# Mutating a minibinder against a Reichenbachiella response regulatory domain

The target was a response regulatory domain-containing protein from Reichenbachiella.

Target sequence: MGDYRCEQALLIDNNATDNFAHKLAIVESQLAREVKVVTSGKEAMEYLRSNGPKLPELILFDVQIPVVEGQVFLHEYASLTYLEKSKTKIVVLTYNKEVAHLERLLINSEINYFMTKPLTLESCARMGAWM

Starting minibinder sequence: NIKEEFEKVEKQIRKVVKRKRESGGKDEKKITKELKKLVRKALKLAQKSDDDDEFQNVLQFLLKMLKEFQ

Co-folded model of the target and the binder:
Amino acid sequence: MGDYRCEQALLIDNNATDNFAHKLAIVESQLAREVKVVTSGKEAMEYLRSNGPKLPELILFDVQIPVVEGQVFLHEYASLTYLEKSKTKIVVLTYNKEVAHLERLLINSEINYFMTKPLTLESCARMGAWM
Amino acid sequence: NIKEEFEKVEKQIRKVVKRKRESGGKDEKKITKELKKLVRKALKLAQKSDDDDEFQNVLQFLLKMLKEFQ
């Protein structure tokens, strides 16, 4: 049917309105065929471990997840030894955050890209070029 | 204007990253402090921009530079 850039994207965000809109944009842009939505870093890790060694090709991580929880997620993700990690892209979704928070995220070695919210068809197409 | 200020900071960041690479570990603490100040300045300039593409591009540039700095 349609060509999708990714088979699966994991969307980590505790905001239901954002999740609905972003899932729609991701699918309509054909960025990912399936979007799995989780609302916490803990839920995200549970999902990734239960489905390993298969990983989503795209992980969209909302910067509004509390700082401590986000750091725990990125730390636990870094401990995964799955070979498919080399193909997975972690994208932080942000909307004009405080400097100190952005600085902490910028030094994290697991993060591949940033993308501004809200996700649009254009921004999803841009992410498709990263895949 | 903000674009000109960013271009100056960008050049400074590239120089600091190059200096760290060439230093062989010498003065790493001082060089790291200097980079942190420049990164914060770049983020503050990016936050003043009304253009989401400019903000996005600054974040991508900084991410790239910080990975090269490591």

All structures here were modeled, so every effect on binding is a prediction, not a measurement.

## 1. Q47D and F55Y

Computed binding went down when the binder received Q47D in helix 2 and F55Y in helix 3. D47 preserved the glutamine's hydrogen bond to the backbone of target K97. F55 had rested against the target's N96, L102 and T116, whereas Y55 lost L102. That lost hydrophobic contact may have mattered, but the two mutations were not separated.

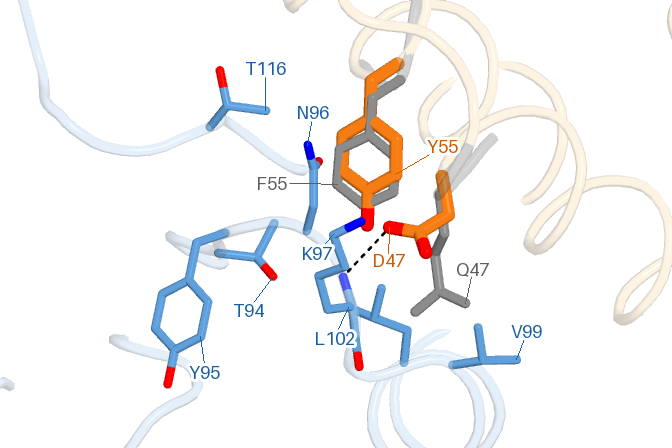
F55Y and Q47D near target N96, K97, L102 and T116, with old side chains in gray, new ones in orange and target residues in blue. Dashes in these pictures mark polar contacts in a single prediction; a bond that most other predictions lack is treated as absent in the text.

## 2. L43E and Q60I

This mutant scored far below the starting design and could not be placed reliably on the target. In helix 2, L43 had nestled among target V99, L102, E103 and L106, a largely hydrophobic patch ill suited to a carboxylate. In helix 3, Q60 had hydrogen-bonded to the backbone of target F114, which an isoleucine side chain cannot do. Either mutation could have contributed.

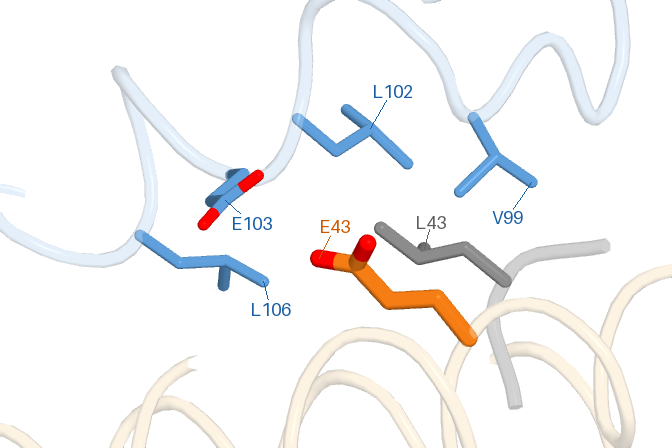
L43E with target V99, L102, E103 and L106.

## 3. F55K

F55K alone was predicted to be deleterious. The lysine only grazed target N96 and T116 and no longer reached L102. It seems to have surrendered the ring's packing without gaining a polar bond in exchange.

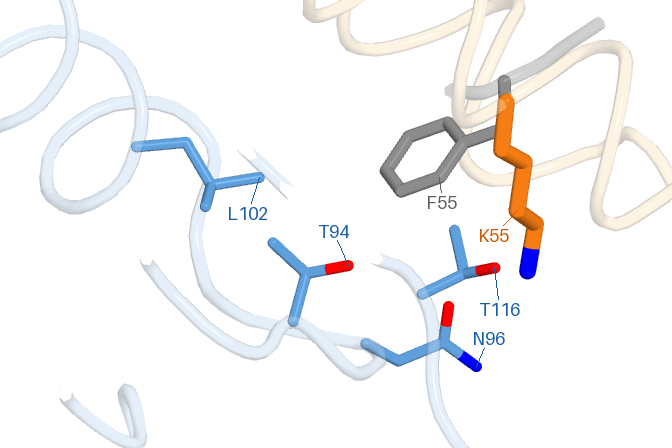
F55K beside target N96, L102 and T116.

## 4. D53Y and L59Y

Together, these helix 3 mutations came out behind in the prediction. Y53 gave up the aspartate's salt bridge with target R126. L59 had leaned on target F114, and Y59 added contact with L102 and L106, including a hydrogen bond to the L102 backbone. Binder D52 also paired with target K97. The broken salt bridge or the bulkier ring may have outweighed these gains.

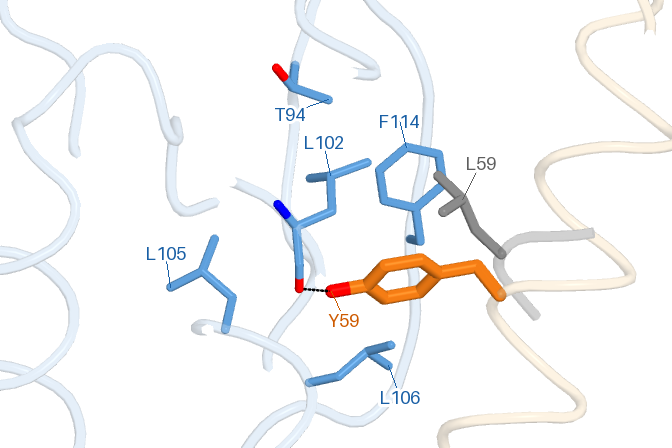
L59Y among target L102, L106 and F114.

## 5. K44R and L66F

Computed binding was essentially unchanged by K44R and L66F, and neither was kept. In helix 2, K44 had only brushed target V99, and R44 found no lasting partner. In helix 3, F66 retained the leucine's contact with target L106 and extended to I107, suggesting spare room but little reward for filling it.

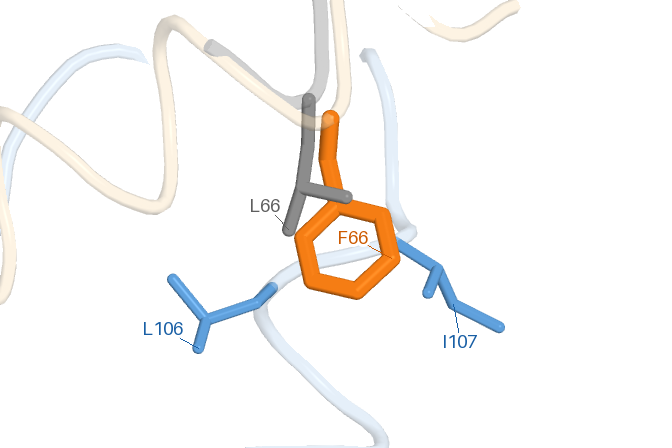
L66F next to target L106 and I107.

## 6. L43Q

L43Q was predicted to be severely damaging, and modeling gave no trustworthy binding position. This mutant isolated the leucine that had sat against target V99, L102, E103 and L106. Glutamine is uncharged and not much larger, so the result suggests that the patch needs nonpolar surface here.

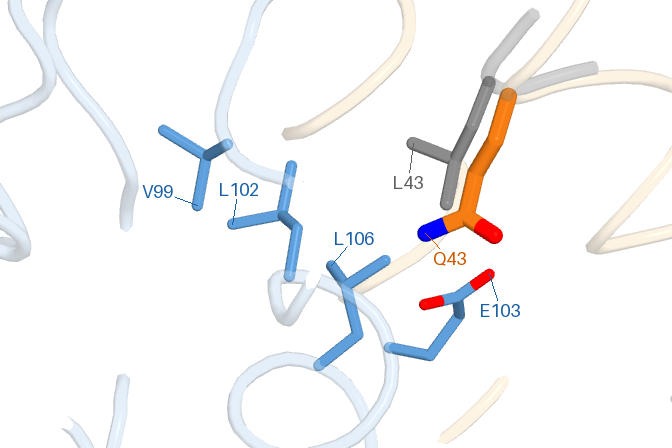
L43Q facing target V99, L102, E103 and L106.

## 7. L59F and Q60L

The pairing of L59F with Q60L scored below the starting design. F59 spread beyond target F114 to L102, L106 and Y113. L60 still touched Y113 but could not make the hydrogen bond to the F114 backbone. Binder contacts shifted elsewhere too: D52 gained a salt bridge with target K97, but L63 left target F114 and K67 lost its bond to the target's I111 backbone. Extra hydrophobic contact apparently did not repay the lost hydrogen bonds.

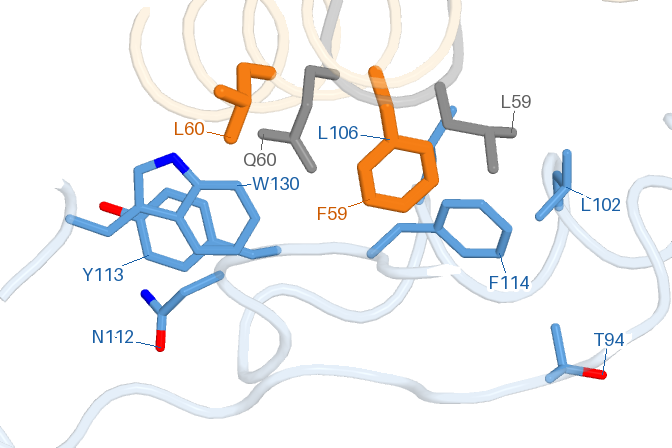
L59F and Q60L near target L102, L106, Y113 and F114.

## 8. L43Y and L63V

Computed binding fell steeply with L43Y and L63V, and the binder's placement became uncertain. In helix 3, L63 had been surrounded by target L106 and the stretch from I111 to F114. Valine may have been too short for that site, and tyrosine too large or polar for the patch around binder position 43, though their effects could not be told apart.

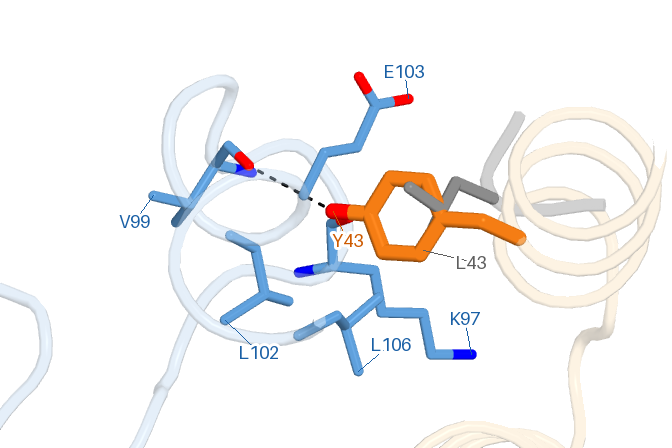
L43Y with target V99, L102, E103 and L106.

## 9. L63Y

L63Y came out behind the starting design in the prediction. The tyrosine hydrogen-bonded to the backbone of target I111, but binder K67 lost its own bond to that residue. Y63 also gave up target L106 and Y113. Although binder D52 gained a salt bridge with target K97, the ring probably fitted less well than leucine.

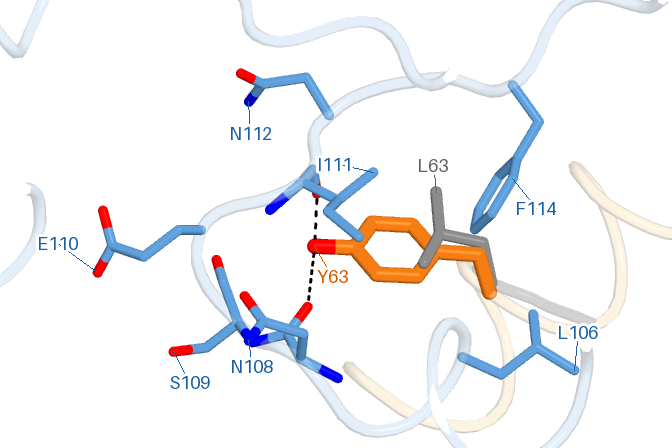
L63Y near target L106, I111, N112 and F114.

## 10. F55V and L66A

Shrinking two side chains with F55V and L66A was predicted to be neutral, so the starting design stayed. V55 held on to target N96 and T116 but not L102, and A66 scarcely reached L106. Binder L59 picked up target L102, binder L43 traded L102 for A100, and the backbone of binder S49 bonded to target N96. These adjustments may have offset the lost bulk.

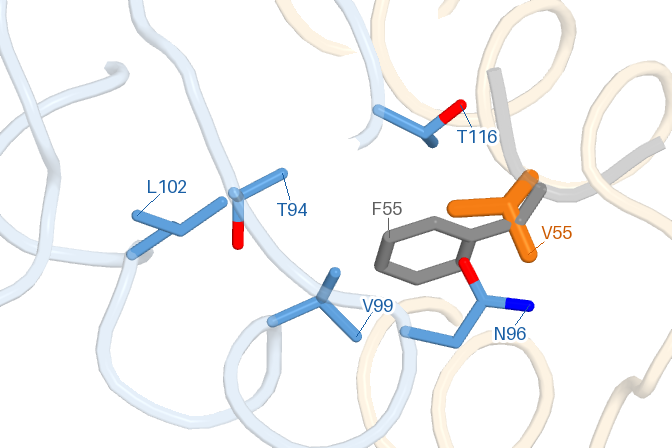
F55V beside target N96, L102 and T116.

## 11. D52G

D52G, in helix 3, was predicted to be tolerated without improving anything, and it was not kept. Aspartate and glycine alike made only glancing contact with target T116, so the side chain probably contributed little.

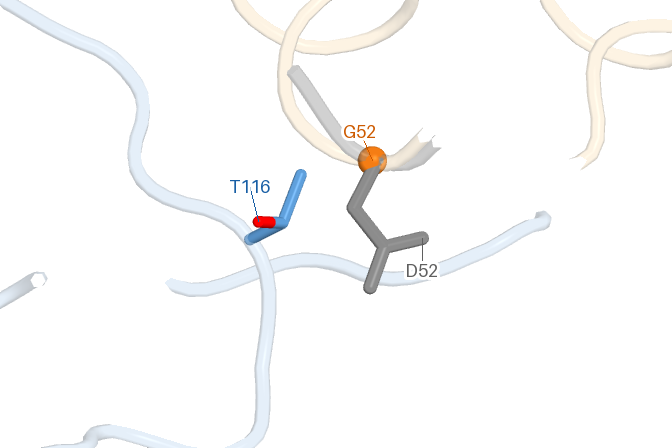
D52G near target T116.

## 12. K36H and Q47E

With K36H and Q47E in helix 2, computed binding held level, and both were set aside. H36, like the lysine, only skimmed target E103, and also brushed I107. E47 exchanged the hydrogen bond to the target's K97 backbone for packing against K97 and V99, which suggests that this bond was replaceable.

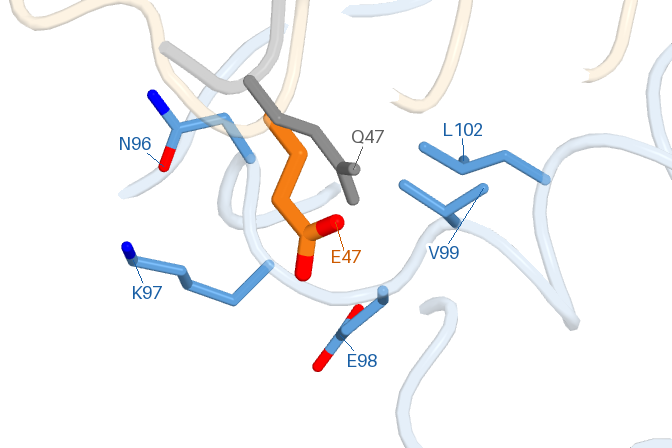
Q47E alongside target K97 and V99.

## 13. L59Y

On its own, L59Y was predicted to be deleterious. The leucine had lain against target F114, but the tyrosine mutant yielded no dependable model of the complex, so contacts could not explain the drop. Mutants 4 and 7 had also scored lower with a ring here, consistent with limited space.

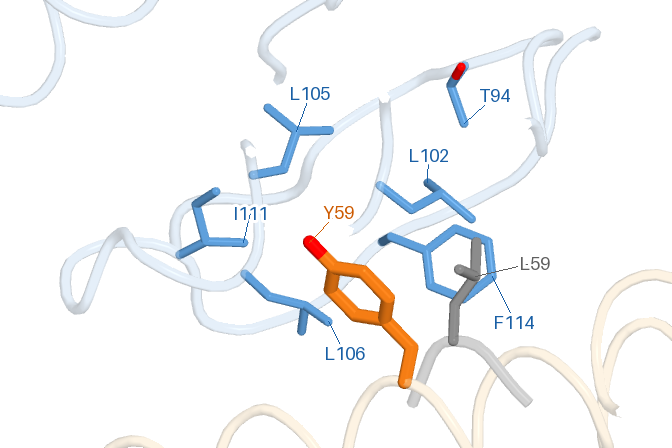
L59Y among target L102, L106 and F114.

## 14. Q60N

Computed binding went up with Q60N, which became the best design so far. Asparagine, one methylene shorter than glutamine, kept the hydrogen bond to the backbone of target F114 and moved its packing from Y113 to F114. Binder L59 also gained contact with target L102. The shorter amide may have let helix 3 settle more snugly while still satisfying the target strand's backbone, something the isoleucine and leucine tried earlier could not do.

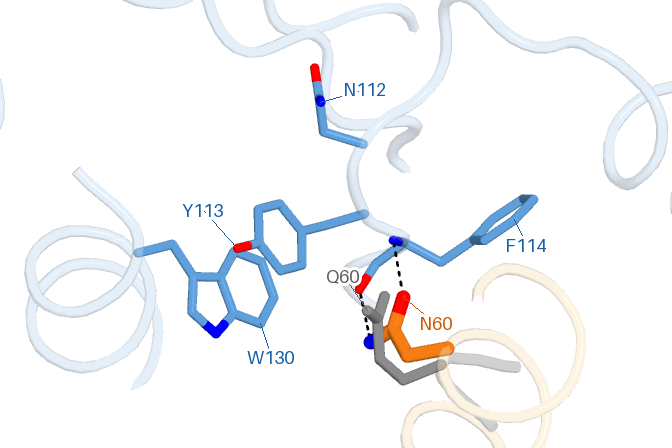
Q60N beside target Y113 and F114.

## 15. F55K

Added to the Q60N design, F55K scored below the best design so far. In this background F55 had touched target K97, L102 and T116, whereas K55 engaged only N96, bonding to its backbone. Binder N60 gained target Y113, but binder L43 lost target L102 and binder Q56 lost a hydrogen bond to target T116. The new bond was apparently too little compensation.

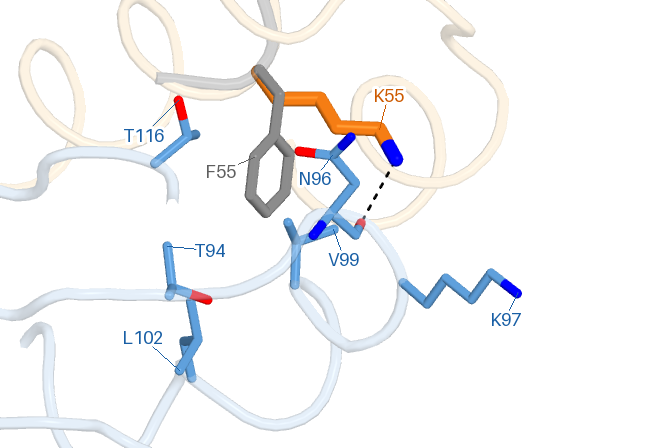
F55K near target N96, K97, L102 and T116.

## 16. F55K and Q56T

F55K combined with Q56T was predicted to be advantageous over the Q60N design, and this mutant became the best design so far. K55 hydrogen-bonded to target N96 and lay against T116. T56 preserved the glutamine's contact with target M115 and its hydrogen bonds to the backbone and side chain of T116, and it also reached R126. Binder N57 gained a bond to target R126, although binder D53 came close to the like-charged target E122 and binder L59 lost target L102.

Only Q56T distinguished this mutant from the previous one, so threonine made the difference when lysine was present. Its short hydroxyl-bearing side chain may have secured the hold on T116 that glutamine had partly lost. Q56T was never tried alone, so whether K55 itself helped remained unknown.

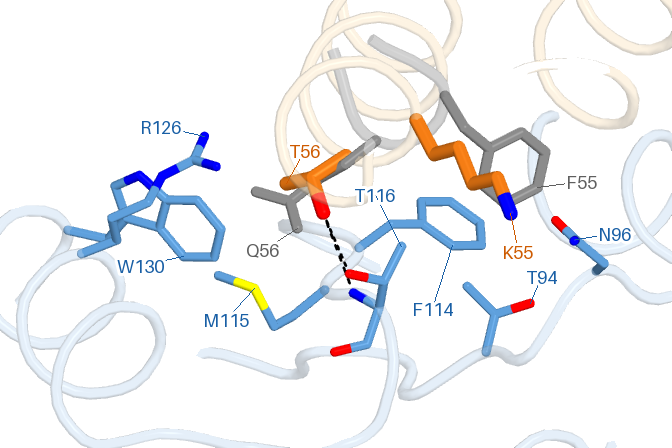
Q56T and F55K near target N96, M115, T116 and R126.

## 17. N57D

N57D, in helix 3, was predicted to be neutral relative to the best design so far and was not kept. The hydrogen bond to target R126 became a salt bridge, while binder T56 lost its contact with that arginine. Binder D53 had already paired with R126, so another negative charge may have had little to add.

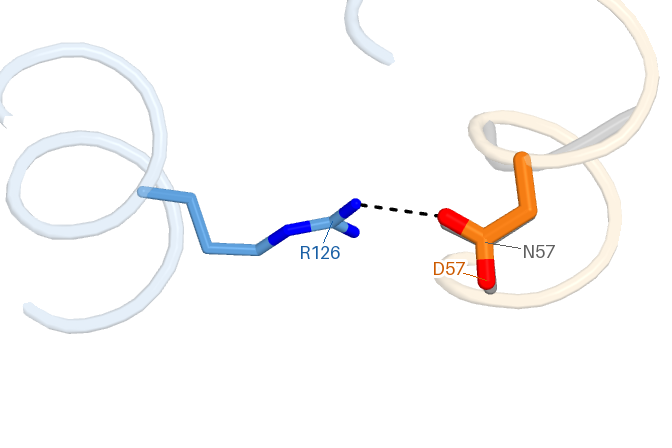
N57D with target R126.

## The resulting design

Mutant 16 was the best overall, carrying F55K, Q56T and Q60N. It scored far above the starting design in predicted binding, and its interface was modeled with confidence.

Final sequence: NIKEEFEKVEKQIRKVVKRKRESGGKDEKKITKELKKLVRKALKLAQKSDDDDEKTNVLNFLLKMLKEFQ

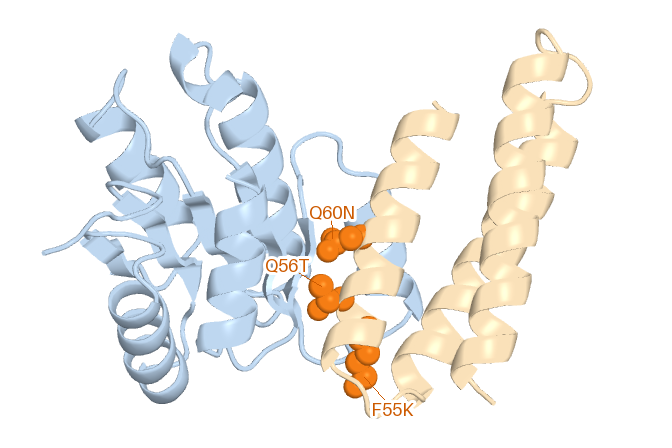
The whole final complex, with the target in pale blue, the binder in pale orange and side chains that differ from the start as orange spheres.

## What this target wants from a binder

The predictions favor leucines over the target's hydrophobic surface. Binder L43 covered target V99, L102 and L106, and every mutant that replaced it fell sharply. Binder L59 and L63 covered the area around target F114, where larger aromatic side chains accompanied lower computed binding even when they added contacts.

Along the target's strand, the predictions favor short polar side chains: asparagine at binder position 60 for the F114 backbone, and threonine at 56 for T116, at least alongside K55. Around these, the final binder retained salt bridges from R40 to target E103 and from D53 to target R126, plus a hydrogen bond from K67 to the target's I111 backbone, though none was tested alone. Binder positions 36, 44, 47, 52, 57 and 66 accepted some changes without predicted gain.

The modeling argues against polar or charged residues at binder position 43, rings at 59, tyrosine at 63, purely hydrophobic side chains at 60, and lysine at 55 unless threonine accompanies it at 56.